The target is a dehydratase from Hyphomicrobiales: MSFFDDIVIGEPVEIGTHLFTAEEIVRFARAFDPQPFHLDAEAAKASLFGGLCASGWHTTAVFMKLNVAFMAATAARRAAEGLDEPQWGPSPGVRNIKWLRPVYAGDRITYRTTATAKRLSQRRHGWAVIDSHVDAETQDGKAALGFDASVFLRTA

The starting nanobody, numbered sequentially along its chain: EVQLVESGGGVVQPGRSLRLSCAASGFPIRYYFMHWVRQAPGKGLEWIGNILSARFIYYNPSLKSLVTISRDDSTNTLYLQMNSLRAEDTAIYYCARSPVVAIGGVEGLDYWGKGTLVTVSS

Computed backbone of the complex, before any changes:
């Protein structure tokens, strides 16, 4: 059975967890989103956020870090079982990014993907498009991030 | 049937290096994230880092310059290299496994070794 056939629509798959430390939050923000409430705990305390928190772009980028590692482990296990390894193509994009709640220094965030559709590409013969919803939750089960993504998957 | 056995602990002088081993049985380590965690006397668990492969190695940022995690798939063994050891590195060192990437903490680690004691003392 192919990896495409094994994708179950609507089934949430946990891909990993990440602890957001103050040091990592500040390091990302210095490079990519240098707003005071992502850099300085006192400025953040005075802000609408009420505490040092990660850039929304940081929380979104962590999804990809975890997802690449998760897919590598999946590919390795499939190869050991004599199954096809997923051959991922490019992503045409992400949509509907929502940063639903601040991710504070010390928060542990759990990321999940749920395939929402899979279809063979009419334009790219031998490829499929996989649509997914990504969600991330705090340690308290509160939604922190949601977005939709698409990616090409080789089928032939 | 899954077992993890740490070795290589002992008494070591400050400034020296030490390499810990974790022999795994009952599963191939190359398919899992393998972790090192430590617990200093009177302290909580501190996650050191994990490895899936040479491309996927993650470290606690506080320890990154002091440690190197590696593995040998042919012997099914995980390693922790520690350099420039300090008294605060005195701890019981555990290896552990997870089926998914878990960064920064110890939740989701499904199997643990019994640990090996490292004492850094003059």
């Amino acid at each position: 059975m192919s990896f495409f056939d094994d994708i179950v629509i609507g089934e949430p798959v946990e891909i990993g967890t990440h602890l957001f430390t103050a040091e990592e939050i500040v390091r990302f923000a210095r490079a990519f989103d240098p707003q005071p409430f992502h850099l300085d705990a006192e400025a953040a305390k005075a802000s609408l956020f009420g505490g040092l928190c990660a850039s929304g772009w940081h929380t979104t980028a962590v999804f990809m870090k975890l997802n690449v590692a998760f897919m590598a482990a999946t590919a390795a296990r499939r190869a050991a079982e004599g199954l096809d390894e997923p051959q991922w193509g490019p992503s045409p994009g992400v949509r509907n990014i929502k940063w639903l709640r601040p991710v504070y220094a010390g928060d542990r965030i759990t990321y999940r993907t749920t395939a929402t559709a899979k279809r063979l590409s009419q334009r790219r013969h031998g490829w499929a498009v996989i649509d997914s919803h990504v969600d991330a939750e705090t340690q308290d089960g509160k939604a922190a991030l949601g977005f939709d993504a698409s990616v090409f998957l080789r089928t032939a | 049937e899954v077992q993890l056995v740490e070795s290589g602990g002992g008494v070591v002088q400050p400034g020296r290096s030490l390499r810990l081993s974790c022999a795994a049985s009952g599963f191939p380590i190359r398919y899992y994230f393998m972790h090192w965690v430590r617990q200093a006397p009177g302290k909580g668990l501190e996650w050191i880092g994990n490895i899936l492969s040479a491309r996927f190695i993650y470290y606690n940022p506080s320890l990154k310059s002091l440690v190197t995690i590696s593995r040998d798939d042919s012997t099914n063994t995980l390693y922790l290299q520690m350099n420039s050891l300090r008294a605060e590195d005195t701890a019981i060192y555990y290896c552990a496994r997870s089926p998914v990437v878990a960064i920064g903490g110890v939740e989701g680690l499904d199997y643990w070794g019994k640990g090996t004691l490292v004492t850094v003392s003059s």

All structures and outcomes here are computed, so each verdict reflects a prediction rather than a measurement.

## Candidate 1: I103L

The swap I103L, in CDR3, gives a poorer predicted binder than the starting design. The binder's Ile103 makes main-chain hydrogen bonds with Thr17 and Leu19 on a target strand, and rests against the target's His18 and Leu66. The leucine variant cannot be placed reliably, so its contacts are unknown. Isoleucine's β-branch may help hold the extended backbone that strand pairing needs. The starting design remains the incumbent.

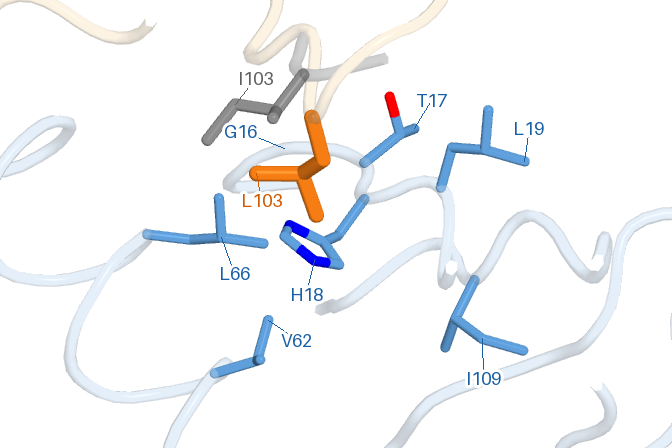
I103L overlaid on the earlier pose near target Thr17, His18, Leu19 and Leu66, with the old side chain gray, the new one orange and target residues blue. Dashes in these pictures mark polar contacts in a single prediction; the text counts only contacts that most of the models share.

## Candidate 2: F33L

With F33L, in CDR1, predicted binding is weaker. The binder's Phe33 lies against Ala69 and Ala73, a turn apart on a target helix. Alanines leave a low, nonpolar surface that an aromatic ring can cover well, and leucine probably covers less of it. That is an inference, since the variant's position on the target is uncertain. Phe33 stays.

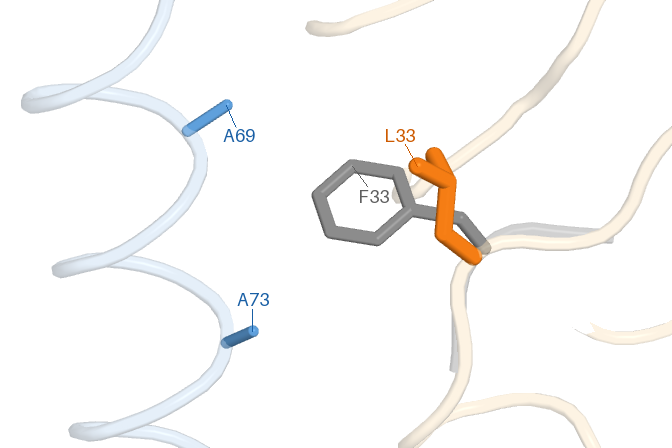
F33L overlaid on the earlier pose beside target Ala69 and Ala73.

## Candidate 3: E107A

E107A, in CDR3, brings a predicted loss. In the incumbent, Glu107 leans on the target's Arg108 and forms a salt bridge with it. Alanine has neither the charge nor the reach for that, which could explain the result, although the variant yields no dependable complex to inspect. The glutamate is kept.

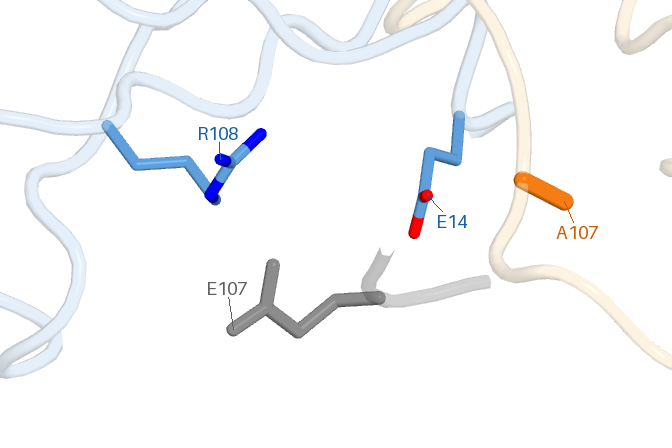
E107A overlaid on the earlier pose, with target Glu14 and Arg108.

## Candidate 4: G104H

After the CDR3 swap G104H, predicted binding is reduced. The binder's Gly104 only grazes the target's Leu19, but it directly follows the stretch that pairs with the target strand. No clear binding mode emerges for the histidine variant. The loop may need glycine's small size or backbone freedom here, and the incumbent retains it.

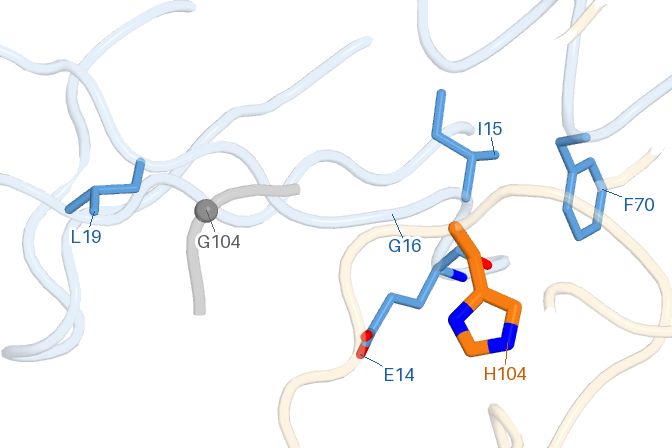
G104H overlaid on the earlier pose, with target Glu14, Ile15, Gly16, Leu19 and Phe70.

## Candidate 5: V101P

V101P, also in CDR3, makes a far better predicted binder. The binder's Val101 touches Leu66 and Ala69 on the target helix and shares a main-chain hydrogen bond with the target's Thr17. Proline keeps all of this and adds contact with the target's Ile15, Gly16 and Phe70, so it sits against both strand and helix.

Proline has no amide hydrogen, but its carbonyl can still accept a hydrogen bond. Its ring probably fills this nonpolar space more closely, and may also stiffen the loop in a suitable shape. This candidate becomes the incumbent.

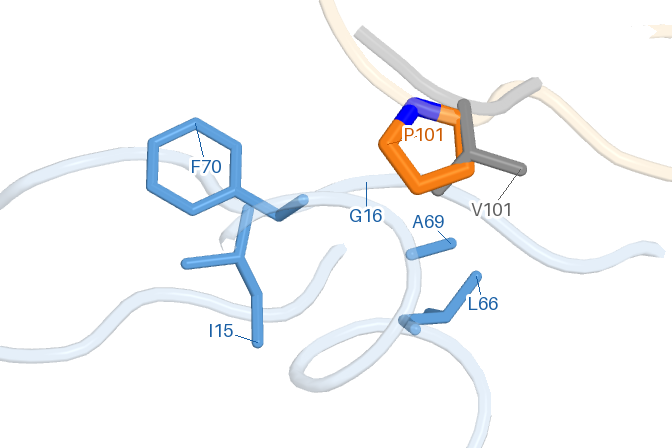
V101P among target Ile15, Gly16, Leu66, Ala69 and Phe70.

## Candidate 6: F33W

F33W leaves predicted binding much weaker than the new incumbent's. The binder's Phe33 covers the target's Ala69 and Ala73, whereas the tryptophan variant has no trustworthy placement. Since leucine also loses here, being nonpolar or even aromatic seems insufficient. The indole may simply be too large for a space that suits a phenyl ring. The swap is dropped.

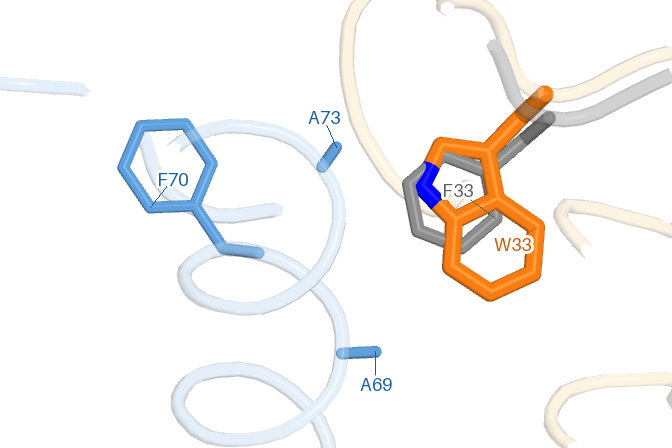
F33W beside target Ala69, Phe70 and Ala73.

## Candidate 7: V106Y

With V106Y, in CDR3, predicted binding is essentially unchanged. Neither valine nor tyrosine makes lasting contact with the target, so the larger side chain appears to have nothing to engage. Elsewhere, the hydrogen bond from the backbone of binder Pro99 to target Arg77 disappears, at no evident net cost. The incumbent keeps Val106.

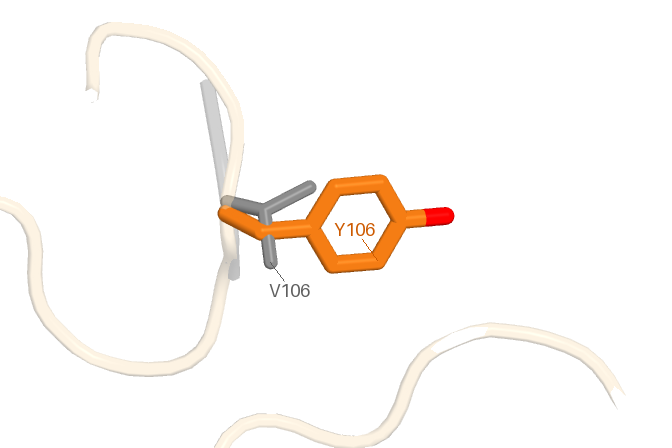
V106Y, with no target residue near enough to be drawn.

## Candidate 8: E107V

The swap E107V produces a large predicted loss. Valine offers more nonpolar surface than alanine, but it cannot reproduce the salt bridge between binder Glu107 and target Arg108 either. The variant's own contacts are unresolved. Taken together, the alanine and valine results suggest that glutamate's charge or length matters, and it stays in place.

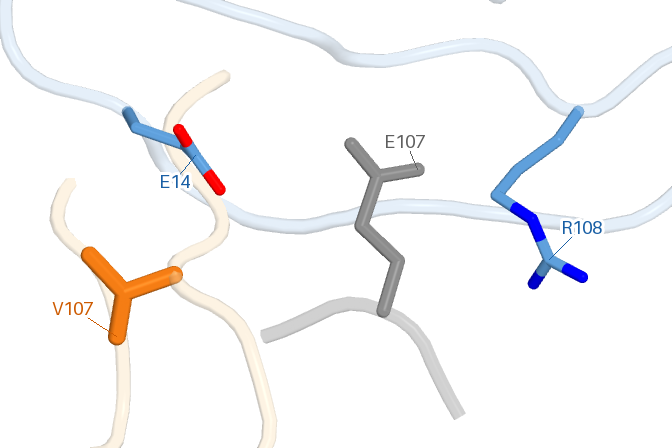
E107V overlaid on the earlier pose, with target Glu14 and Arg108.

## Candidate 9: F56L

F56L, in CDR2, gives a much poorer predicted binder. The binder's Phe56 spreads over Val68, Ala69 and Ala72, a nonpolar patch on the same target helix that binder Phe33 meets. The prediction does not settle on an arrangement for the leucine variant. Leucine is hydrophobic too, but may lack the breadth to span the patch. The incumbent stands.

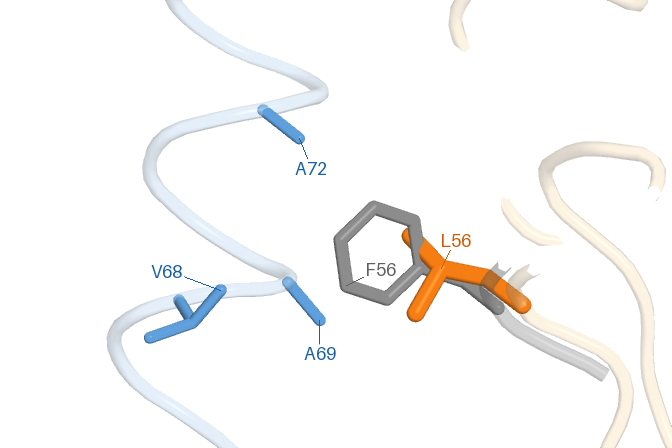
F56L overlaid on the earlier pose against target Val68, Ala69 and Ala72.

## Candidate 10: F33L

F33L, now made alongside Pro101, sharply reduces predicted binding. Once again the ring that covers the target's Ala69 and Ala73 is removed, and once again the binder's placement becomes doubtful. The added packing in CDR3 apparently cannot stand in for this CDR1 contact, and Phe33 is retained.

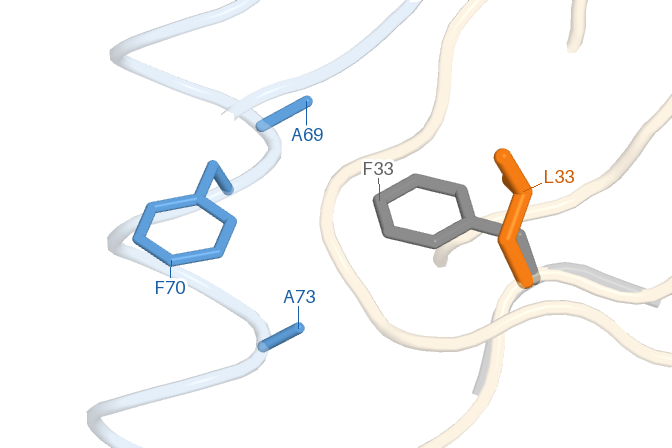
F33L overlaid on the earlier pose beside target Ala69, Phe70 and Ala73.

## Candidate 11: F56T

With F56T, predicted binding is far weaker. Threonine is short and partly polar, so it would be expected to leave much of the target's Val68, Ala69 and Ala72 uncovered, and none of those side chains can partner its hydroxyl. The modelled complex is too uncertain to confirm this. The binder keeps Phe56.

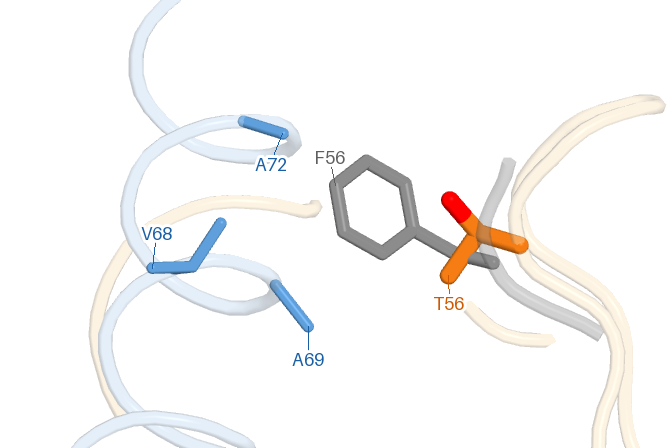
F56T overlaid on the earlier pose against target Val68, Ala69 and Ala72.

## Candidate 12: F56Y

F56Y is a poorer predicted binder than the incumbent. Tyrosine sits on the target's Val68, Ala69 and Ala72 as phenylalanine does, and binder Tyr58 even gains contact with target Ala69, so the contacts do not explain the loss. One possibility is that the hydroxyl is costly beside so nonpolar a surface. The setback is smaller than with leucine or threonine, which fits a preference for a ring, but Phe56 stays.

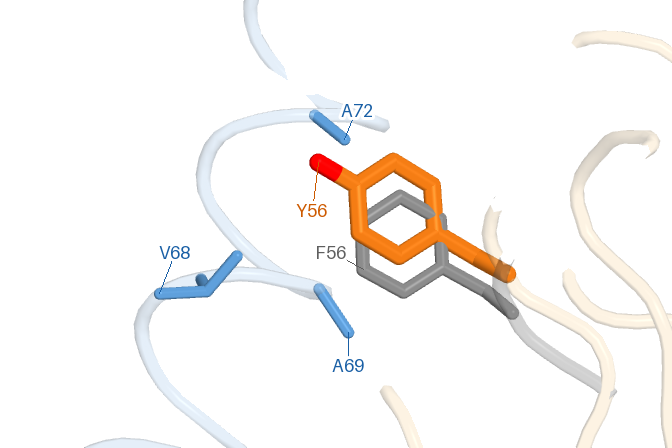
F56Y against target Val68, Ala69 and Ala72.

## Candidate 13: Y31A

Y31A, in CDR1, improves predicted binding. The binder's Tyr31 lies along Ala76, Arg77 and Ala80 of the target helix, with its backbone hydrogen-bonded to Arg77. Alanine gives up the Ala80 contact but preserves the rest, including the hydrogen bond. In CDR3, the backbone of binder Ile103 gains a hydrogen bond to target Arg108.

The ring seems dispensable, and removing it may let the nanobody settle more comfortably on the helix. This candidate, carrying Ala31 and Pro101, becomes the incumbent.

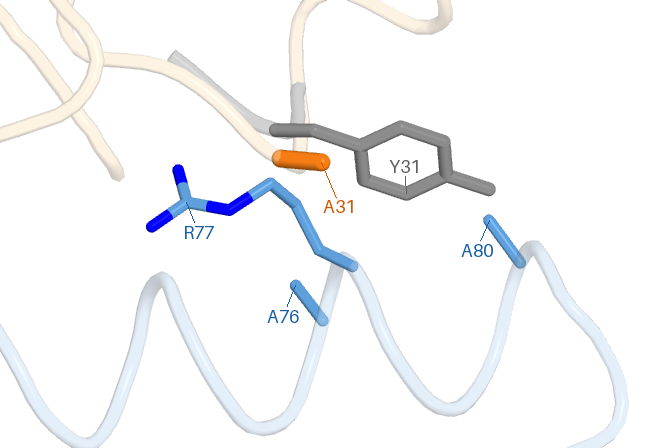
Y31A alongside target Ala76, Arg77 and Ala80.

## Candidate 14: P101R

P101R brings a heavy predicted loss. The binder's Pro101 nestles among the target's Ile15, Gly16, Leu66, Ala69 and Phe70 while its backbone pairs with target Thr17. Arginine would bring a long, charged side chain into that nonpolar space and release proline's restraint on the loop. Either could be responsible, as the variant cannot be positioned with any assurance. Pro101 is kept.

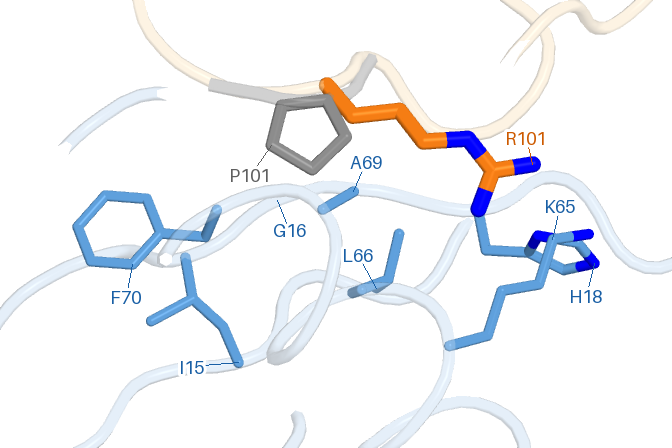
P101R overlaid on the earlier pose among target Ile15, Gly16, Leu66, Ala69 and Phe70.

## Candidate 15: P28W

P28W, in CDR1, leaves predicted binding about where it is. The binder's Pro28 only brushes the target's Ala80, and tryptophan, for all its size, does no more. The position seems to lie at the rim of the interface, where bulk is tolerated but buries little. The incumbent carries on with Pro28.

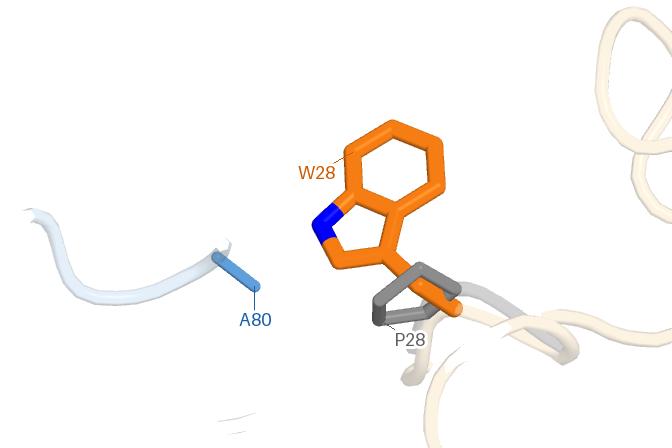
P28W near target Ala80.

## Candidate 16: F56L

When F56L is made with Ala31 present, predicted binding is greatly reduced. This time the variant's contacts can be read. Where phenylalanine presses on the target's Val68, Ala69 and Ala72, leucine loses Val68 and merely skims the alanines. The hydrogen bond from binder Ile103 to target Arg108 also goes. This supports the idea that leucine is too small for the patch, and the swap is discarded.

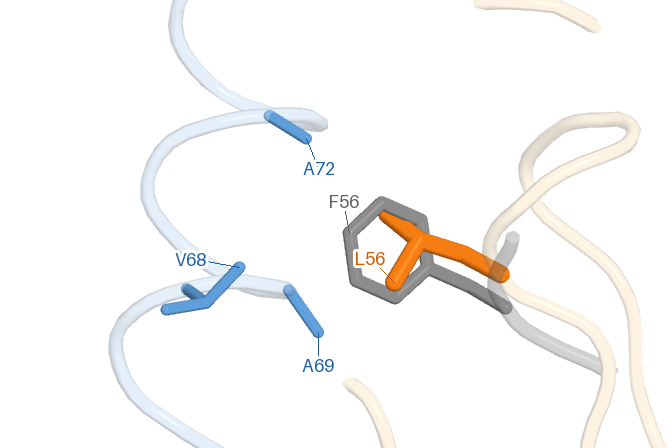
F56L beside target Val68, Ala69 and Ala72.

## Candidate 17: G104D

G104D yields a far poorer predicted binder. In the current incumbent, the backbone of Gly104 hydrogen-bonds to the target's Arg108. Aspartate loses that bond, forms no salt bridge in its place and makes only glancing contact with target Leu19. The disturbance spreads along CDR3: binder Ile103 loses its main-chain bonds to target Thr17 and Leu19, and binder Pro101 comes off target Gly16.

As histidine also loses here, a side chain at this position probably interferes with the loop shape needed for strand pairing. Gly104 stays.

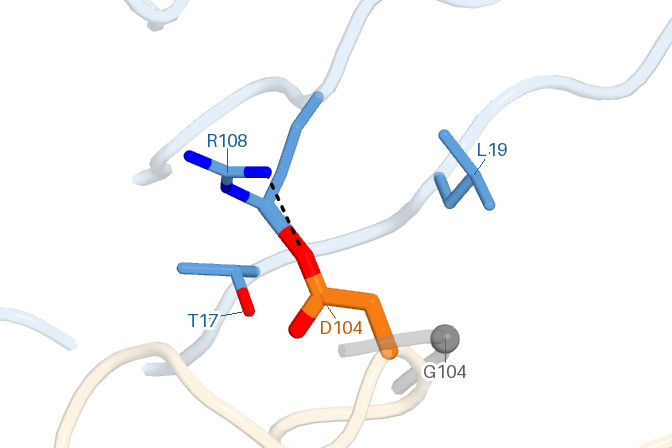
G104D with target Thr17, Leu19 and Arg108.

## Candidate 18: A102V

With A102V, in CDR3, predicted binding is stronger. Alanine and valine both make only light contact with the target's Thr17, and the hydrogen bond from binder Ile103 to target Arg108 is lost, so the contacts do not account for the gain. Valine favors an extended backbone and might steady the segment between binder Pro101 and Ile103, both of which pair with the target strand. This candidate becomes the incumbent.

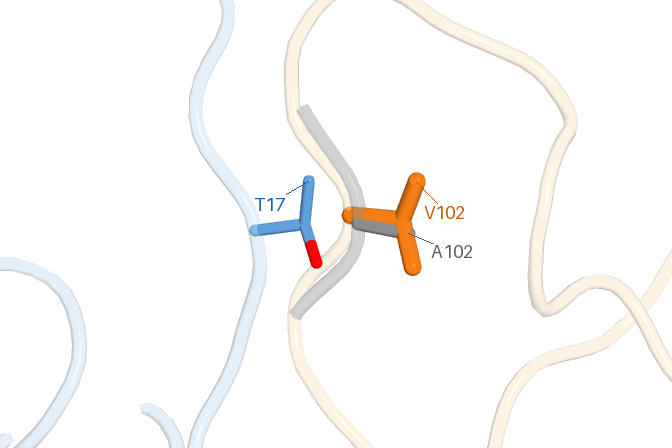
A102V next to target Thr17.

## The resulting design

The best design carries Y31A, V101P and A102V. It is a far better predicted binder than the start, and its interface is modelled with confidence.

Its sequence: EVQLVESGGGVVQPGRSLRLSCAASGFPIRAYFMHWVRQAPGKGLEWIGNILSARFIYYNPSLKSLVTISRDDSTNTLYLQMNSLRAEDTAIYYCARSPVPVIGGVEGLDYWGKGTLVTVSS

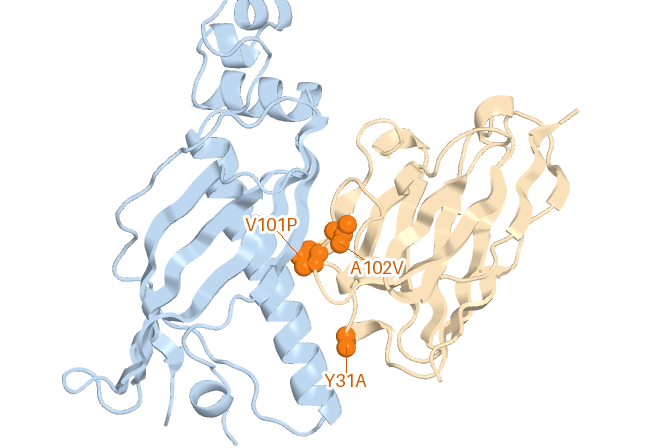
The whole final complex, with the target pale blue, the binder pale orange and the side chains changed by Y31A, V101P and A102V as orange spheres.

## What this target wants

The predictions favor a CDR3 that pairs with the target strand at Thr17 and Leu19 while filling the nonpolar space between strand and helix. In the binder, that means proline at 101, isoleucine rather than leucine at 103, and valine over alanine at 102, with Val100 adding contact to target Ile15, Gly16 and Phe70. Glycine is preferred at binder position 104, where histidine and aspartate both lose, and arginine at 101 is strongly disfavored.

Along the alanine-rich target helix, the predictions favor plain phenyl rings at binder positions 33 and 56. Leucine at either, tryptophan at 33, and threonine or tyrosine at 56 all reduce predicted binding. The binder's Tyr32, Leu52 and Tyr58 also meet this helix, though no swap tests them. At binder position 31, alanine does better than tyrosine and keeps the backbone bond to target Arg77.

Glutamate is favored over alanine or valine at binder position 107, although its salt bridge to target Arg108 is not among the final design's main contacts. Adding aromatic bulk at binder positions 28 or 106, which scarcely meet the target, brings no predicted gain.